Researcher: The starting design is a nanobody against ribonuclease P protein component 1 from Candidatus Woesearchaeota.

Target: MSCNMPLVEQLLRGELIGLHARVVSSRNSYNAGIEGRVVYETRNTLTIQHGGREKRIIKKNCVLEFEFKNRRVIIKGDWLVARPEERTKSRVKLVK

Nanobody: EVQLVESGGGLVQAGGSLRLSCVASGITLSDDTLAWYRQPPGNERDWVATIIEGEPFYADSVKGRFTVSRDNAKNTLYLQMNSLEPEDTATYYCWDQDYDIWGQGTLVTVSS

Backbone model:
Amino acid sequence: MSCNMPLVEQLLRGELIGLHARVVSSRNSYNAGIEGRVVYETRNTLTIQHGGREKRIIKKNCVLEFEFKNRRVIIKGDWLVARPEERTKSRVKLVK
Amino acid sequence: EVQLVESGGGLVQAGGSLRLSCVASGITLSDDTLAWYRQPPGNERDWVATIIEGEPFYADSVKGRFTVSRDNAKNTLYLQMNSLEPEDTATYYCWDQDYDIWGQGTLVTVSS
Repeated sequence: MSCNMPLVEQLLRGELIGLHARVVSSRNSYNAGIEGRVVYETRNTLTIQHGGREKRIIKKNCVLEFEFKNRRVIIKGDWLVARPEERTKSRVKLVK
Repeated sequence: EVQLVESGGGLVQAGGSLRLSCVASGITLSDDTLAWYRQPPGNERDWVATIIEGEPFYADSVKGRFTVSRDNAKNTLYLQMNSLEPEDTATYYCWDQDYDIWGQGTLVTVSS
């Protein structure tokens, strides 16, 4: 029997551009409440289209809620810290 | 069968405290993501607090007033709610991300 990766691991290794994301918690409350479609990604940031404006979010020290495969997925933004091409190509699991 | 059962809700005056419990059966609460959400009357379910790998995180509206914790021996997730405000009135739900299961909810009513 093949085992599917847990949904969280699928998200962490997958393309984030196009997904709906919400910053539900941030160490600095400046970014809390930002919500929208992810439109760009770098090693340390996500850019979210929020209310018609692009908001750049630092991945570290936040908690993100994604809509992914019709499910709610909560992750730490710290787990996304990698260049997009490396994060999506990694063969090493980030979570057990 | 896996289920989560919340308890501890009730009527409380503003400024008061309540402790909510969420008891899991059919699973052992893991180190994975566990969360509390709430649904105010006539509104959508909204995020309150999360434990991710033992580390707690809170919505800005509840920071400093609410504390999420777990007791592995009792297979229970807790939400300690202090300095309650009328805006905290809602049905509170626990959620286990790995199993994608919700409890039935426990109603908290905060009167002025």

How does it sit?

Modeller: It lies across the target's strands. Every structure and binding outcome here is a computed prediction, and none comes from an assay. Numbering is sequential along each chain.

The binder's CDR2 covers target V63, K76 and W79. In CDR3, W95 rests on target R72 and I74, Q97 hydrogen-bonds to the I74 backbone, and D100 pairs with R71. In the framework, Y37 hydrogen-bonds to target E65, W47 covers V24 and S25, and W102 meets R72. This design is our first reference, and every swap is in the binder.

Researcher: Would I52V, Y58W, W95L and D100E together raise or lower binding?

Modeller: Lower it sharply, most likely. The mutant has no reliable pose. Shrinking I52 and W95 may loosen their packing over target W79 and I74, though no swap is isolated.

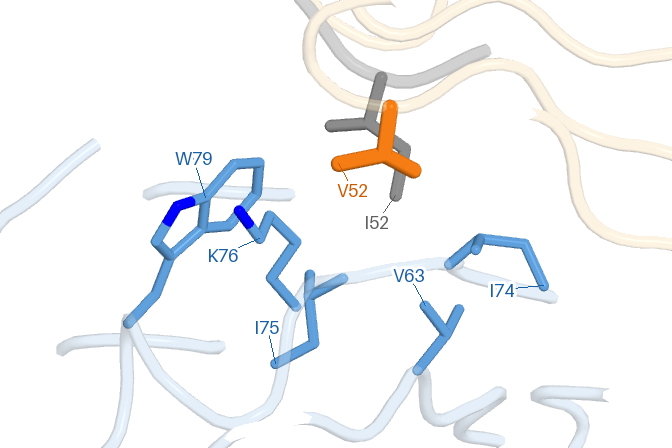
I52V near target V63, K76 and W79, with the old side chain gray, the new one orange and target residues blue. Dashes in these pictures mark polar contacts in a single prediction; a bond that most other predictions lack is treated as absent in the text.

Researcher: Do I52T and F57L improve affinity?

Modeller: No, predicted affinity drops steeply, with no dependable placement. Both CDR2 residues cover target V63 and K76 in the reference, and smaller replacements may leave that patch underfilled.

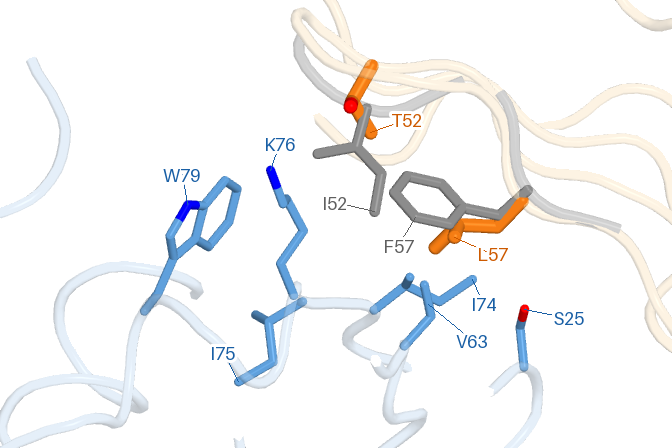
I52T and F57L overlaid on the earlier pose, near target V63, K76 and W79.

Researcher: Is the binder improved by T50S, I52V, E55G and Y58L?

Modeller: It appears not; modelled binding is far worse and the pose is uncertain. T50 and Y58 only graze the target, so trimming I52 and removing E55's salt bridge to target K76 are likelier causes.

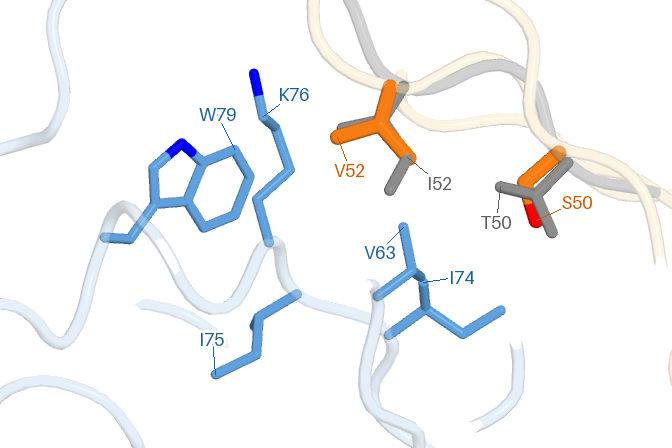
I52V and T50S near target V63, I74 and W79.

Researcher: Which way does E55D shift affinity?

Modeller: Neither way; predicted affinity holds about steady. The shorter acid still reaches target K76, so either length seems to serve. The reference keeps E55.

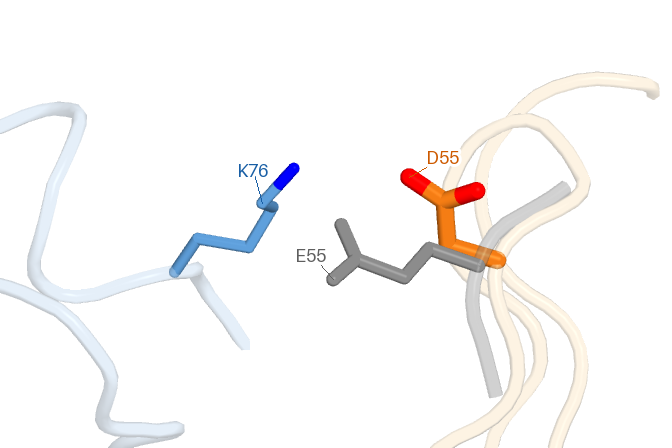
E55D beside target K76.

Researcher: Explain what D32H does to binding.

Modeller: It enhances predicted binding, and this mutant becomes the reference. Neither residue at this CDR1 position steadily touches the target, so the effect looks indirect. Elsewhere, binder D46 gains a salt bridge to target R22, while E53 gains one to K76 and a hydrogen bond to W79.

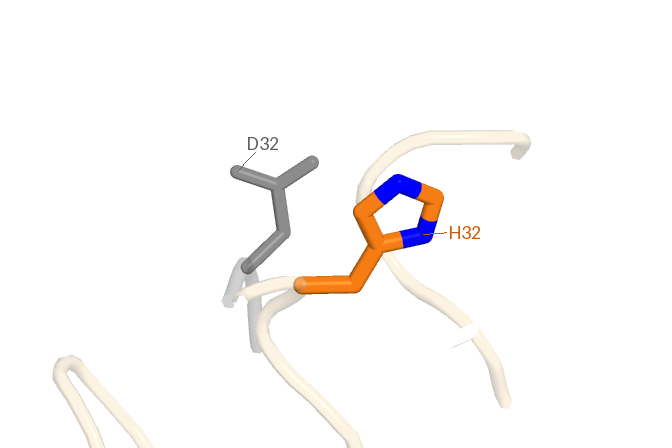
D32H, with no target residue close enough to draw.

Researcher: Would E53R, W95R, Q97E and D100S raise or lower binding?

Modeller: Lower it greatly, most likely, leaving no convincing pose. The new arginines replace residues that meet target K76 and R72, so like charges may repel. Serine also cannot keep D100's salt bridge to target R71.

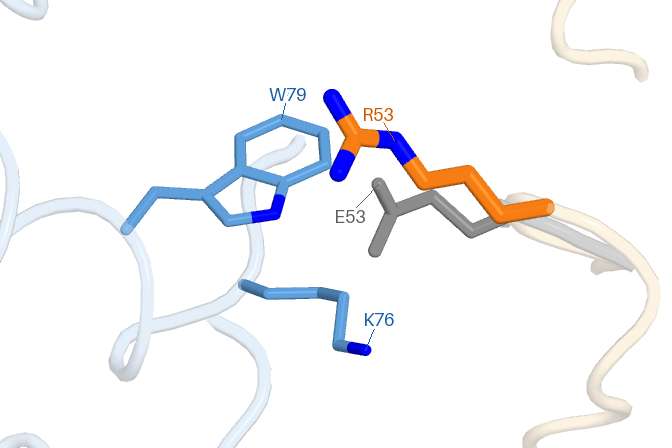
E53R overlaid on the earlier pose, near target K76 and W79.

Researcher: Does affinity improve with I52N, E53W, Y58W and W95Y?

Modeller: No, computed affinity drops, and the pose shifts. N52 keeps target W79 but loses I75 and K76, while W53 moves to L12, V95 and K96. Binder Y95 makes no steady contact, and Y37 loses its hydrogen bond to target E65. The new packing apparently cannot replace the old.

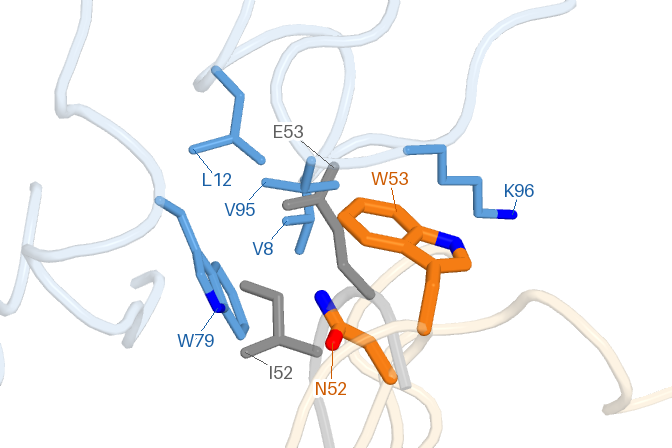
E53W and I52N near target L12, W79, V95 and K96, with the old binder overlaid on the new pose.

Researcher: Is the binder improved by T50Y, E55Q, F57Y and Y58N?

Modeller: It appears not; predicted binding is much poorer, without a settled pose. Glutamine removes the charge facing target K76, and a tyrosine at 50 may crowd I74, which threonine only brushes.

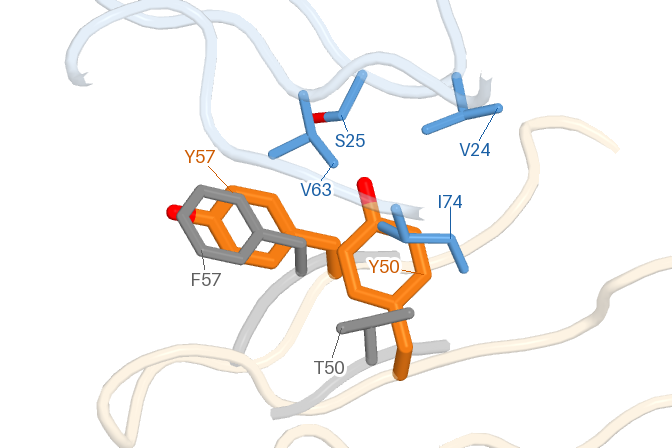
F57Y and T50Y near target V24, V63 and I74.

Researcher: Predict the direction for I52T, E55D, F57W and Y58F.

Modeller: Downward; affinity likely falls a long way, and no pose is credible. E55D is tolerated alone, which points toward the others. Threonine may cover target I75, K76 and W79 less well than I52, but the swaps cannot be separated.

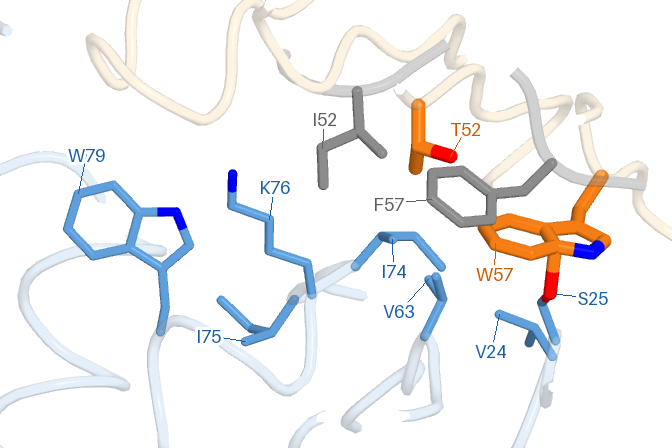
F57W and I52T near target S25, V63, K76 and W79.

Researcher: What do H32D, I52L, E53D and D98N do?

Modeller: They severely impair predicted binding. L52 keeps the old packing and adds target V63, while N98, like D98, makes no steady contact. D53 leaves target K76 and W79 to pair with K96. That move may cost something, as may undoing the helpful histidine at 32.

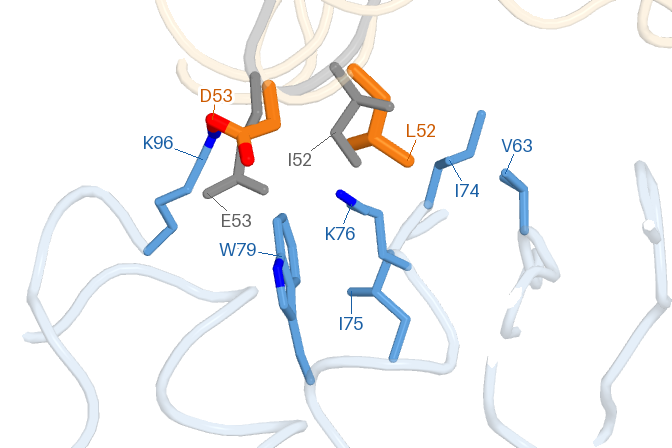
I52L and E53D near target K76, W79 and K96.

Researcher: Would E53M raise or lower binding?

Modeller: Neither; it would likely leave binding about unchanged. Methionine gives up the salt bridge to target K76 and the hydrogen bond to W79. It still lies against W79, adds L94, V95 and K96, and hydrogen-bonds to K96 through its backbone, which plausibly compensates. The reference keeps E53.

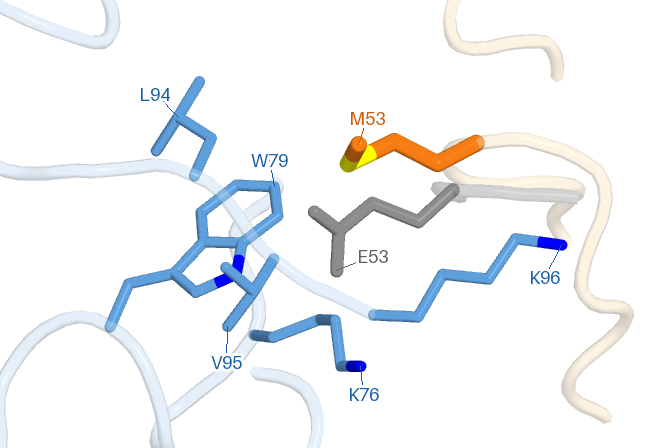
E53M near target W79, L94, V95 and K96.

Researcher: Do F57W and D98Y improve affinity?

Modeller: Yes, predicted affinity improves, and both enter the reference. F57 reaches target S25 and V63, whereas the broader tryptophan also spans S26, R27, N61 and C62. Y98 gives CDR3 a contact with target P6. Binder E55 also pairs with target R27, and Y58's backbone hydrogen-bonds to S25. Wider coverage probably helps, though either swap could be responsible.

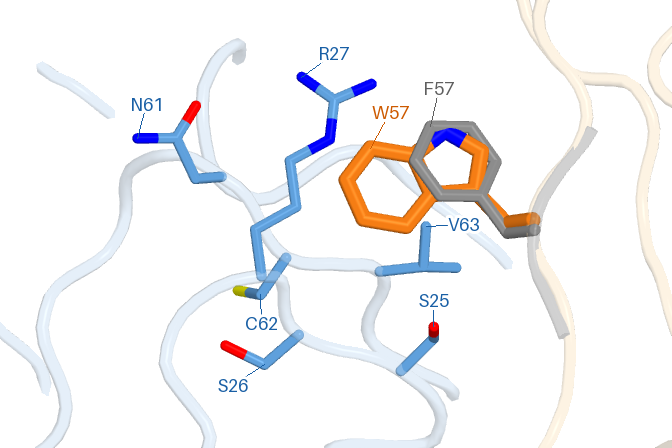
F57W beside target S25, S26, R27, N61, C62 and V63.

Researcher: Is the binder improved by Q97L and Y98V?

Modeller: It appears not; modelled binding worsens greatly. Leucine keeps target V8 and I74 and adds W79, but its side chain cannot hydrogen-bond to the I74 backbone. Valine scarcely reaches target P6. The extra nonpolar contact seems a poor trade for these losses.

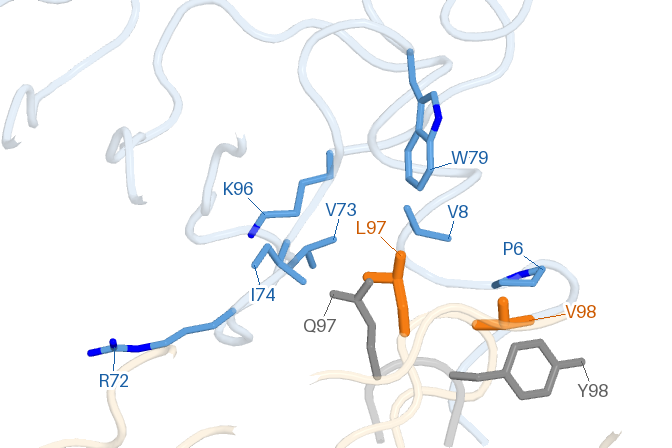
Q97L and Y98V near target P6, V8, I74 and W79.

Researcher: Which way do T50Y and W95I shift affinity?

Modeller: Downward; expected affinity falls steeply, and the placement becomes unreliable. Both positions face target I74. Tyrosine may be too bulky at 50, while isoleucine lacks the flat ring that binder W95 lays against target R72.

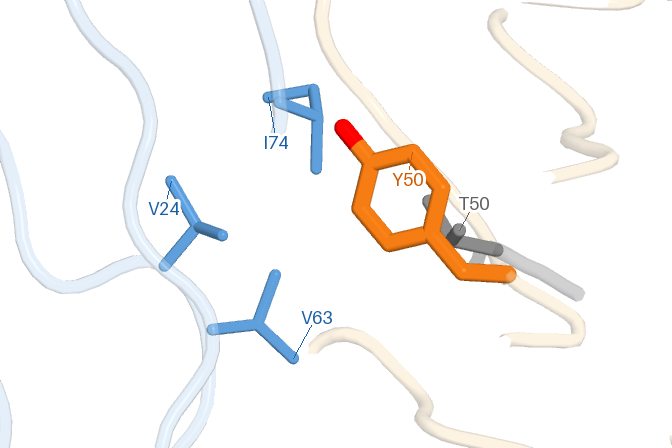
T50Y near target V24, V63 and I74.

Researcher: Explain what L29F, D31T, P56G and W57Y do.

Modeller: They badly impair predicted binding. Y57 retains only target S25 and V63, the pose shifts, and binder Y37 loses target E65, R72 and I74. The other swapped positions make little or no contact, although glycine at 56 could loosen CDR2.

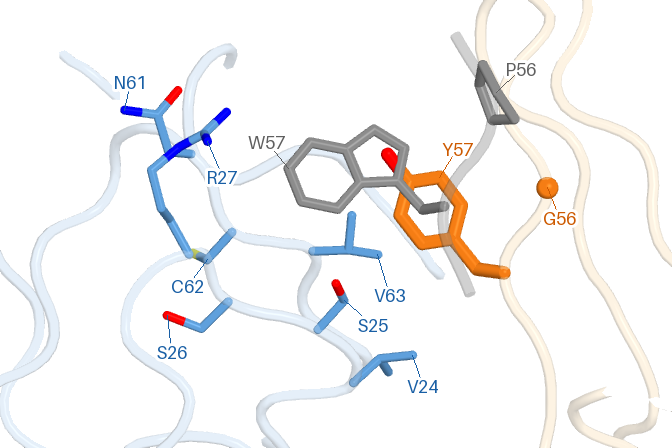
W57Y and P56G near target S25, R27, N61 and V63.

Researcher: Would D31K, T33I, E53D and W57F raise or lower binding?

Modeller: Lower it markedly, most likely. In CDR1, K31 and I33 gain backbone hydrogen bonds to target K96, and I33 meets W79. But D53 abandons target K76 and W79 for V95, and F57 holds only V63. The CDR2 losses seem to outweigh those gains.

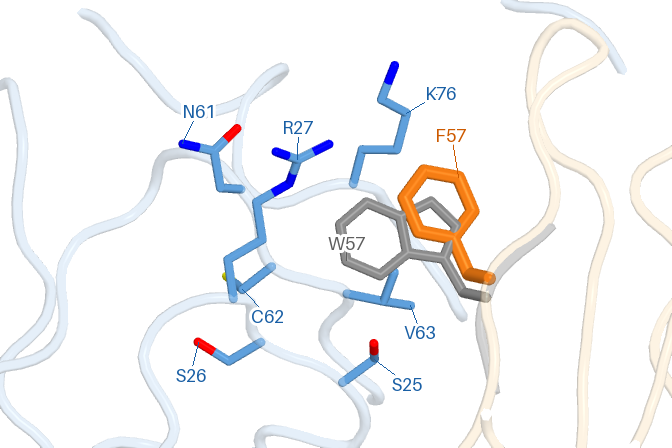
W57F near target S25, R27, N61 and V63.

Researcher: Does affinity improve with D31N, L34N, P56T and A59M?

Modeller: Yes, predicted affinity improves, making this the reference. N31, T56 and M59 merely brush target K96, R27 and V24, respectively, and N34 has no steady partner. Binder H32 gains target K96, but Y37 loses I74 and E55 loses R27. These contacts do not explain the gain.

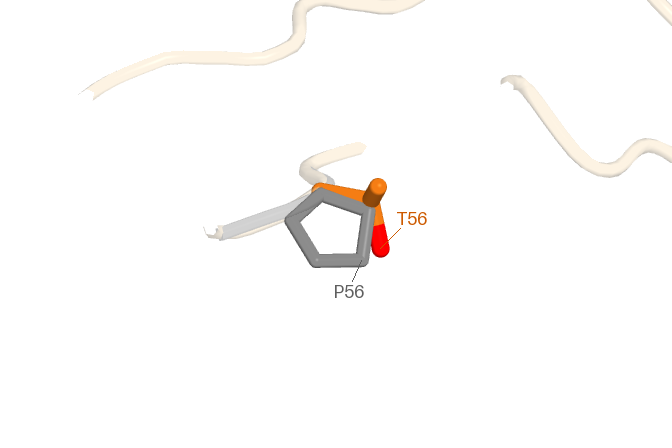
P56T, with no target residue close enough to draw.

Researcher: Is the binder improved by N31H and Q97R?

Modeller: It appears not; computed binding is far worse, with no trustworthy pose. N31 is peripheral, so the likelier problem is a long, charged arginine where Q97 fits against target V8 and bonds to the I74 backbone.

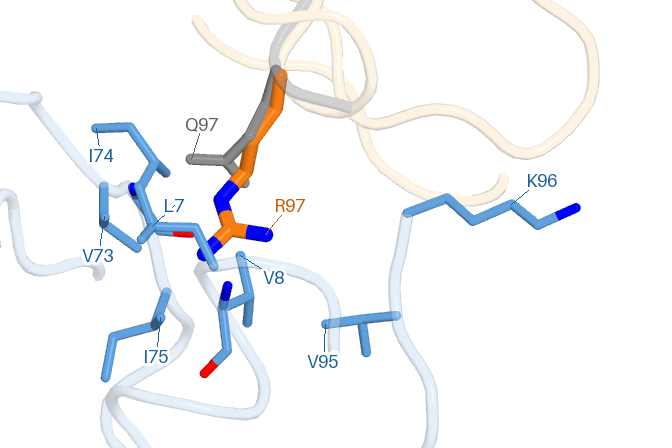
Q97R overlaid on the earlier pose, near target V8, I74 and K96.

Researcher: Which design is best overall?

Modeller: The one carrying D31N, D32H, L34N, P56T, F57W, A59M and D98Y. It is predicted to bind far better than the start, with a confidently modelled interface.

Best design: EVQLVESGGGLVQAGGSLRLSCVASGITLSNHTNAWYRQPPGNERDWVATIIEGETWYMDSVKGRFTVSRDNAKNTLYLQMNSLEPEDTATYYCWDQYYDIWGQGTLVTVSS

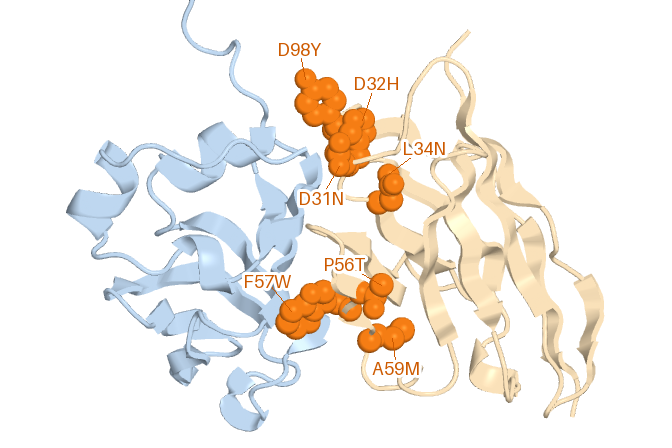
The final complex, with the target pale blue, the binder pale orange and side chains that differ from the start as orange spheres.

Researcher: What does this target want from a binder?

Modeller: The predictions favor broad aromatic cover, with acids facing the target's basic residues. In CDR2, that means W57 across target S25 to R27 and N61 to V63, nonpolar I52 against I75, K76 and W79, and either acid at 55 for K76. Position 53 seems to need enough reach for target W79, which glutamate and methionine both supply.

In CDR3, they favor W95 on target R72 and I74, Q97 bonded to the I74 backbone, and D100 paired with R71. Binder H32, T33 and Y98 end up meeting target K96. The framework contributes Y37, D46, W47 and W102, though none is varied here.

The predictions disfavor shrinking binder positions 52, 57 or 95, adding bulk at 50, replacing Q97, and putting arginine opposite the target's positive charges. Those warnings are inferences, because each comes from mutants carrying several swaps.